User: The target is an anti-sigma factor antagonist from Pseudonocardiaceae: MMSRMSSAEFQSLSIEVGQGPSGPVLSVRGEVDTVTAPELQAGVEQAMPGSGRVLVVDLSGVTFLSSAGLSVLVQAHQRAGEAGCEVRIVTNASTARVFQLTGLTETLRLFDSADAAREA

The starting minibinder is: QRSYEDEEDGYRVRRVIDDEDDKEVIIPGRLVDGKIKRANAALRKNGKLTLYEAEKENDIFTVTIEDKTYTIEN

The two are predicted to dock like this:
Amino acid sequence: MMSRMSSAEFQSLSIEVGQGPSGPVLSVRGEVDTVTAPELQAGVEQAMPGSGRVLVVDLSGVTFLSSAGLSVLVQAHQRAGEAGCEVRIVTNASTARVFQLTGLTETLRLFDSADAAREA
Amino acid sequence: QRSYEDEEDGYRVRRVIDDEDDKEVIIPGRLVDGKIKRANAALRKNGKLTLYEAEKENDIFTVTIEDKTYTIEN
């Protein structure tokens, strides 16, 4: 029973860790909600690089980003600033829009492609 | 207190603005096939942003912020 929280609600999240020219890349796919946001948080915490480097969080495969997921990203941005590193976020149309609607476009470093995030 | 809804770029968004309290509630409902499938909620008040989860019941999305209930629905 513990393996079944309503499978129709899609509580899967996939995170793959890669490397880019300035640091690690987290490629995220699926839905980020209150159930899966802890997985995103753990991935970000484990990948956060040292001073002077960059963590790219690639949300191009994310189909929904809840407020819990937004909170993870805001905290990641703050933690990176304290550590002297940078978090860059790659968006798709849906996630870019939710950042705009909630007023986070000037707080977070958002990019519309992985190439743009690498070249910043 | 004023309430507005608009639809743009795959979202239907409800905004409730209360100038007396310097307060704005924003509820973006993500549209899939013309219906709101998921929703977010946020409060802007006195220059501070607070994020909330909306609860879904029968295609109605509800959030409680500062003891008031807000909805967005199809």
């Amino acid at each position: 029973m513990m393996s079944r929280m309503s499978s129709a609600e899609f509580q899967s999240l996939s995170i793959e860790v890669g490397q880019g020219p300035s640091g690690p890349v987290l490629s995220v796919r699926g839905e980020v909600d209150t159930v899966t946001a802890p997985e995103l948080q753990a991935g970000v915490e484990q990948a956060m690089p040292g001073s002077g480097r960059v963590l790219v969080v690639d949300l191009s495969g994310v189909t929904f980003l809840s407020s819990a997921g937004l909170s993870v990203l805001v905290q990641a941005h703050q933690r990176a600033g304290e550590a002297g590193c940078e978090v860059r976020i790659v968006t798709n149309a849906s996630t870019a829009r939710v950042f705009q609607l909630t007023g986070l476009t000037e707080t977070l470093r958002l990019f519309d492609s992985a190439d743009a995030a690498r070249e910043a | 207190q004023r309430s507005y809804e608009d639809e743009e770029d795959g979202y239907r968004v409800r905004r409730v603005i209360d100038d007396e309290d310097d307060k704005e509630v924003i509820i973006p409902g993500r549209l899939v096939d013309g219906k709101i499938k998921r929703a977010n909620a946020a409060l802007r008040k006195n220059g501070k942003l607070t994020l909330y989860e909306a609860e879904k019941e029968n295609d109605i999305f509800t959030v409680t912020i500062e003891d008031k209930t807000y909805t967005i629905e199809n």

Where do they meet?

Advisor: Binder strands cover target helices and loops around Phe64, Ser67 and Leu101. The binder's Tyr11, Val13 and Pro28 contact Leu101, while its Ala41, Tyr52 and Glu53 hydrogen-bond to Ser67. All structures and binding effects here are computed, with no binder made or tested.

User: Assuming the binder had Arg38 to Gly and Ala54 to Pro, would it beat the starting design?

Advisor: Most likely, yes, by prediction, making it the current lead. Gly38 gives up arginine's salt bridges to target Glu31 and Asp33, and position 54 makes no steady contact either way. The contacts don't explain the gain, though proline can stiffen a loop.

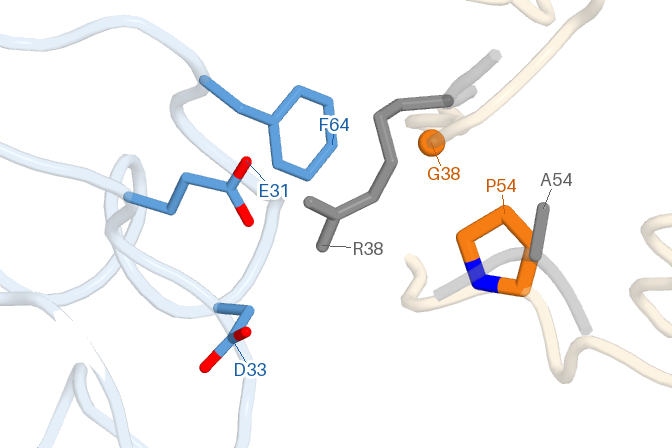
Arg38 to Gly and Ala54 to Pro with target Glu31, Asp33 and Phe64, showing old side chains gray, new ones orange and target residues blue. In every panel, a dashed line is a polar contact in that particular model; the description keeps to bonds found in a majority of the models.

User: Would Leu51 to Phe and Glu53 to Gln strengthen the grip?

Advisor: No, the predicted grip weakens sharply. Phe51 touches more of the target, including Val74 and Leu104, but Gln53 loses contact with target Thr34 and a hydrogen bond to the Ala68 backbone. Losing glutamate's charge, or crowding by the ring, could be responsible.

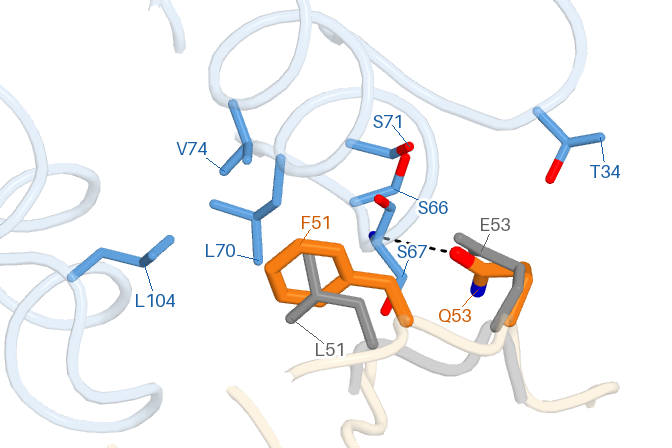
Leu51 to Phe and Glu53 to Gln near target Thr34, Ser67 and Leu70.

User: Is binding preserved, improved or reduced following Ile26 to Asn, Gly38 to Val and Ala42 to Leu?

Advisor: Greatly reduced in the prediction, with no reliable bound arrangement. Binder Ala42 rests against target Thr102, where leucine may not fit, while Asn26 puts a polar group in a strand near target Leu101.

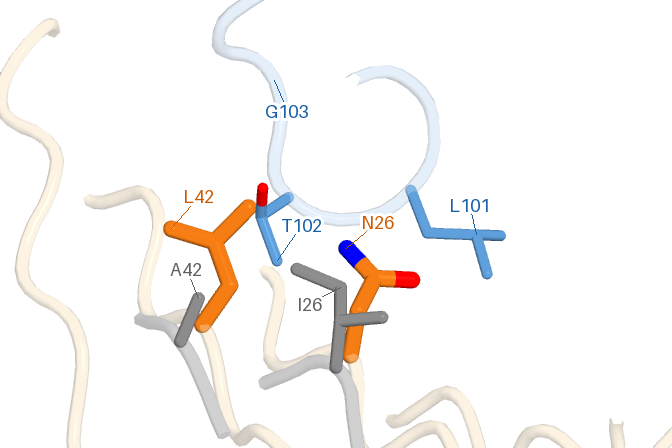
Ala42 to Leu and Ile26 to Asn, overlaid on the lead's pose near target Leu101 and Thr102.

User: Would a candidate with Asp6 to Glu, Glu8 to Ile, Arg30 to Pro and Leu51 to Phe beat the current lead?

Advisor: Probably not; it is predicted to fall far short, and its placement is uncertain. It removes binder salt bridges from Glu8 to target Arg97 and from Arg30 to target Glu31. Proline may also disrupt its strand.

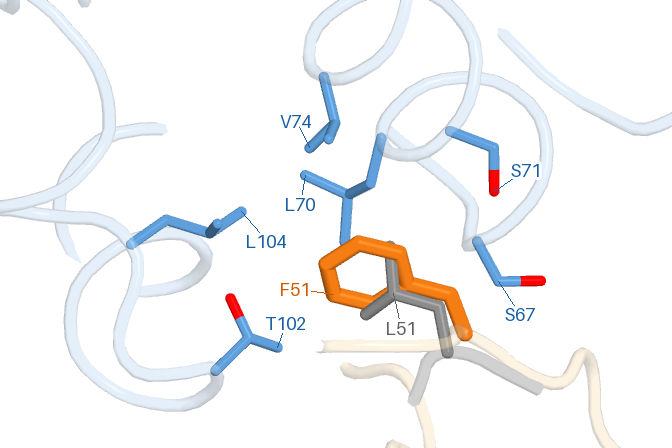
Leu51 to Phe near target Leu70, Ser71 and Val74.

User: Would Arg15 to Leu and Leu49 to Trp tighten binding?

Advisor: No, modelled binding is much weaker, without a dependable complex. Leu15 removes a like charge near target Arg97, but tryptophan may be too bulky where binder Leu49 meets target Thr102 and Leu104.

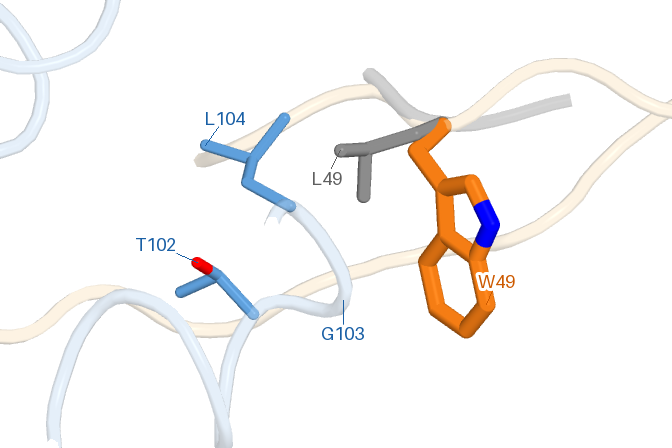
Leu49 to Trp, overlaid on the lead's pose near target Thr102 and Leu104.

User: How does binding fare after Asn40 to Pro and Ala41 to Ser?

Advisor: Predicted binding drops steeply, and no clear docking emerges. Binder Asn40 hydrogen-bonds to the target's Leu65 backbone, and Ala41 makes a backbone bond to Ser67. Proline lacks an amide hydrogen and could distort this stretch.

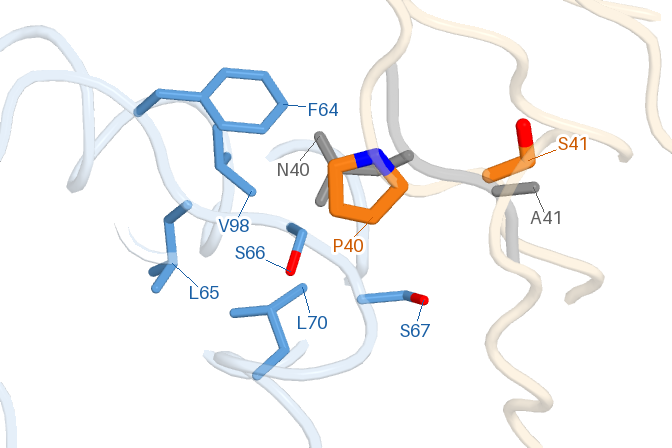
Asn40 to Pro and Ala41 to Ser near target Leu65 and Ser67.

User: If built, would Arg15 to Asn with Ala41 to Gly outdo the current lead?

Advisor: Probably not; it is expected to bind far worse, with no trustworthy placement. Asn15 removes the charge near target Arg97, but flexible glycine might loosen the strand that bonds to target Ser67.

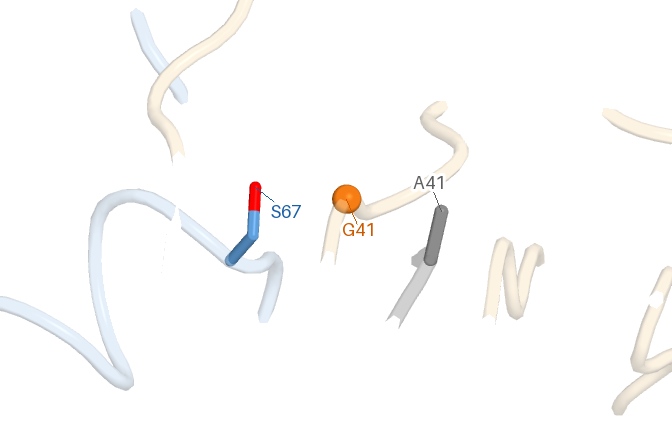
Ala41 to Gly beside target Ser67.

User: Would Arg15 to Tyr and Gly38 to Pro strengthen the hold?

Advisor: No, the computed hold is far weaker and the complex unresolved. Binder Gly38 only grazes target Phe64, so proline may be upsetting the strand. Every Arg15 replacement so far has a companion substitution, leaving its own effect unknown.

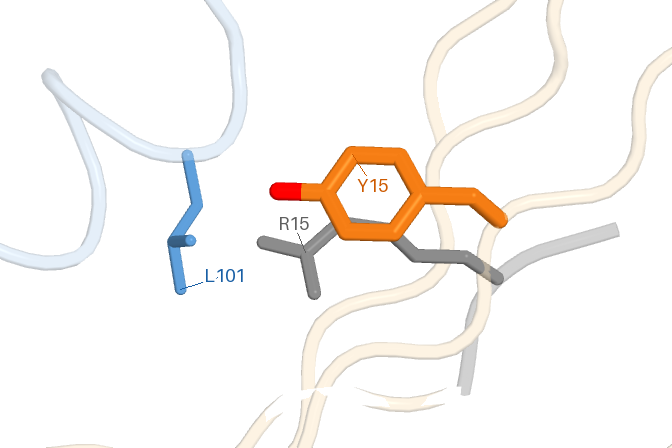
Arg15 to Tyr near target Leu101.

User: Do Tyr11 to Ser, Arg30 to Gln and Arg44 to His preserve, improve or reduce binding?

Advisor: They reduce predicted binding heavily, leaving no convincing arrangement. Serine cannot replace the binder ring lying against target Ser94, Arg97, Val98 and Leu101. Gln30 also lacks the charge to pair with target Glu31.

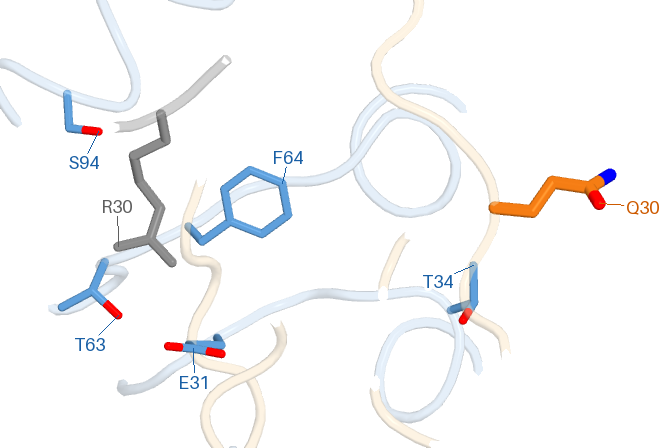
Arg30 to Gln, overlaid on the lead's pose near target Glu31, Thr63 and Phe64.

User: Assuming Gly38 to Arg, Asn40 to Trp and Leu49 to Val, would the candidate beat the current lead?

Advisor: Most likely, yes; predicted binding improves, and it takes over as the current lead. Trp40 keeps the hydrogen bond to the target's Leu65 backbone and spreads across Phe64, Ser66, Ser67 and Val98. Arg38 rests on target Phe64 without its original salt bridges, and Val49 keeps target Leu104. Burying the broad ring plausibly helps, although no substitution is isolated.

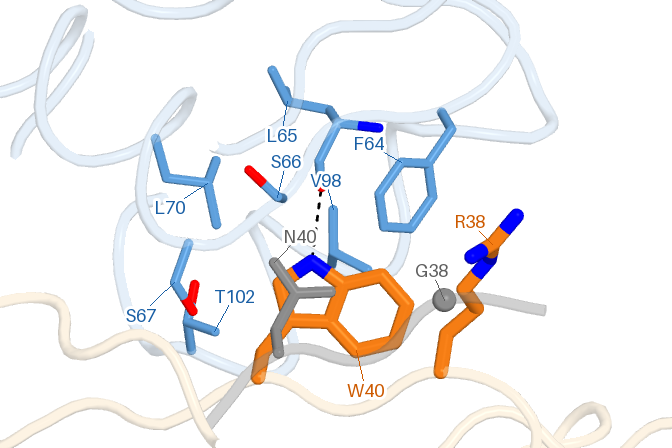
Asn40 to Trp and Gly38 to Arg near target Phe64, Leu65 and Val98.

User: Would Asp21 to Lys and Lys48 to Glu firm up the grip?

Advisor: No, the modelled grip is much weaker. Neither position touches the target steadily, before or after. Binder Ala41 loses its backbone bond to target Ser67, but the contacts don't show why these charge reversals would cause that.

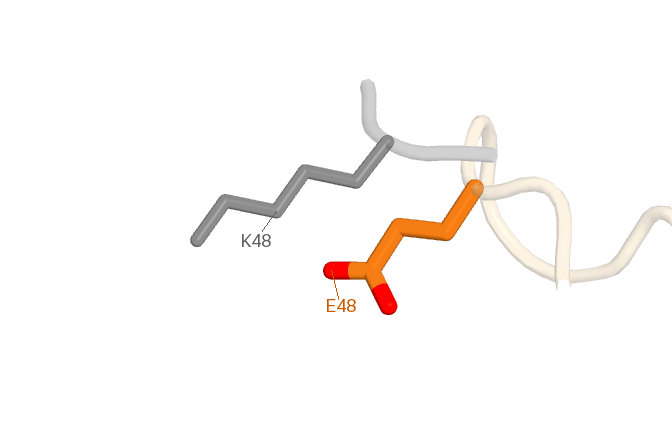
Lys48 to Glu, with no target residue close enough to draw.

User: Is binding preserved, improved or reduced with Val49 to Ile and Pro54 to Ser?

Advisor: Strongly reduced, by prediction. Ile49 adds contact with target Gly103, while Ser54 loses proline's faint touch on target Ser67. Binder Tyr11 lets go of target Arg97 and Leu101, and Ala41 loses its bond to Ser67, suggesting a shifted interface.

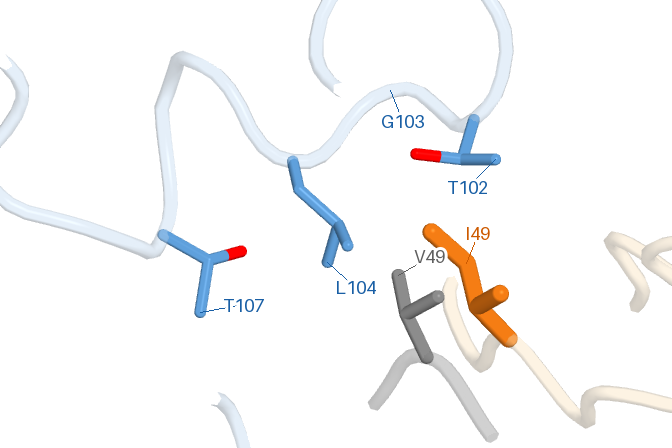
Val49 to Ile near target Gly103 and Leu104.

User: Would Glu8 to Val, Ile27 to Leu, Arg30 to Leu and Arg44 to Trp together surpass the current lead?

Advisor: Most likely, yes; the prediction favors this candidate, which becomes the current lead. Where Arg44 only brushes target Gly103, Trp44 lies against Gly103 and Leu104 and hydrogen-bonds to the Thr102 backbone. The other three make no steady contact, and Glu8's salt bridge to target Arg97 is gone. Covering that hydrophobic loop may explain the gain, though all four change together.

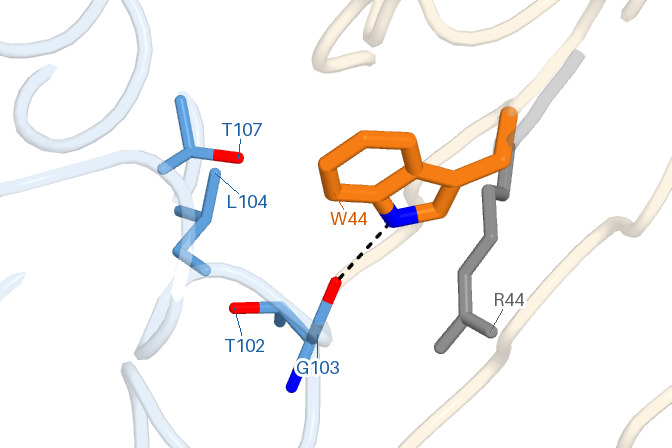
Arg44 to Trp near target Thr102, Gly103 and Leu104.

User: Would Ala41 to Val, Trp44 to Phe and Glu53 to Asp strengthen binding?

Advisor: No, predicted binding is far weaker, with no credible docking. Phenylalanine lacks tryptophan's hydrogen-bond donor, aspartate may not reach the target's Ser67 and Ala68 backbone, and valine could crowd Ser67.

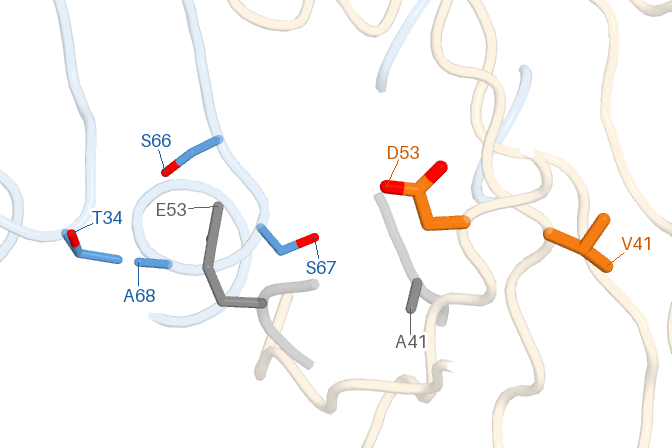
Glu53 to Asp and Ala41 to Val, overlaid on the lead's pose near target Ser67 and Ala68.

User: What happens to binding after Arg38 to His, Ala39 to Gly and Glu53 to Arg?

Advisor: It is predicted to fall drastically, and the placement becomes unreliable. Binder Glu53 meets target Ser67 and Ala68 at the start of a helix, where backbone amides generally suit a negative charge. Arginine reverses that charge, and Gly39 may loosen its strand.

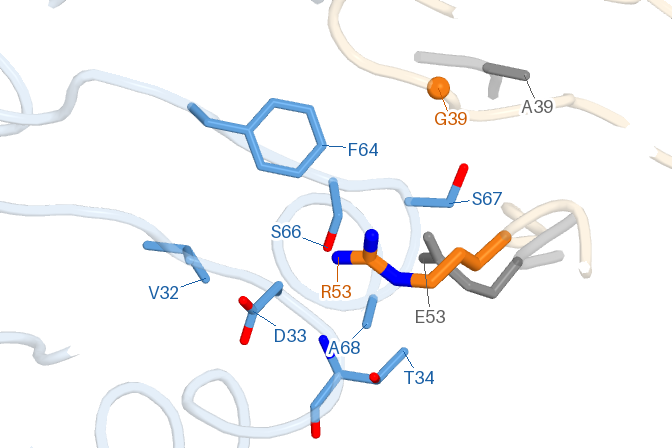
Glu53 to Arg and Ala39 to Gly, overlaid on the lead's pose near target Thr34, Ser67 and Ala68.

User: If made, would Val8 to Ile, Asp9 to Tyr, Val49 to Leu and Glu53 to Asp beat the current lead?

Advisor: Probably not; it falls far short in the prediction, with no well-defined complex. Tyr9 cannot keep aspartate's salt bridge to target Arg97, and Asp53 again shortens the side chain reaching for the target's helix.

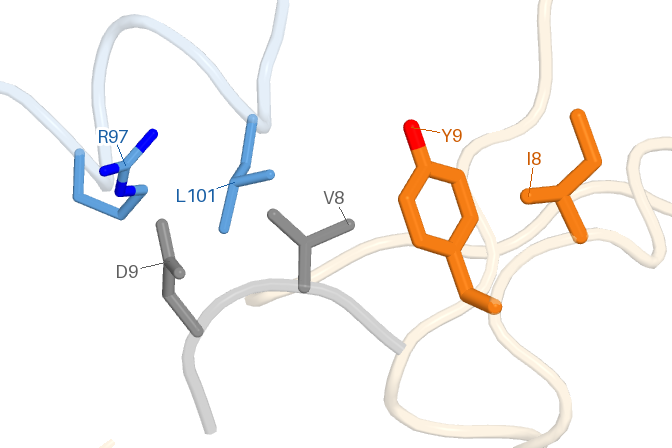
Asp9 to Tyr and Val8 to Ile, overlaid on the lead's pose near target Arg97 and Leu101.

User: Which design comes out best?

Advisor: The current lead, predicted to bind far better than the start, with a confidently modelled interface. It carries Val8, Leu27, Leu30, Trp40, Trp44, Val49 and Pro54, with Arg38 restored.

Its sequence is: QRSYEDEVDGYRVRRVIDDEDDKEVILPGLLVDGKIKRAWAALWKNGKVTLYEPEKENDIFTVTIEDKTYTIEN

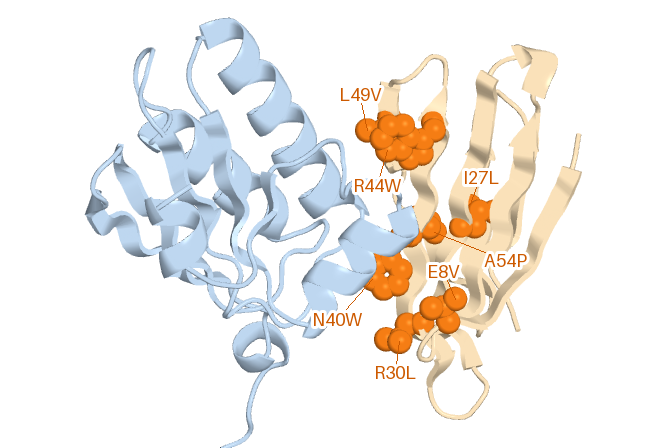
The final complex, with the target pale blue, the binder pale orange and side chains differing from the start as orange spheres.

User: What does this target want from a binder?

Advisor: The predictions favor broad aromatic side chains at two binder positions: Trp40 against target Phe64 and Val98, and Trp44 against Gly103 and Leu104, each also hydrogen-bonding to target backbone. Binder Tyr11, Val13 and Pro28 cover target Leu101, while aliphatic Val49 and Leu51 meet target Leu70, Val74 and Leu104.

They also favor small Ala41 and the Tyr52 backbone bonding to target Ser67, Glu53 at the start of that helix, and acidic Asp9 opposite target Arg97. Salt bridges from binder positions 8, 30 and 38 appear dispensable.

They disfavor new prolines in strands, large rings at 49 or 51, and replacing Ala41 or Glu53. Because these substitutions always come with others, each individual preference remains an inference.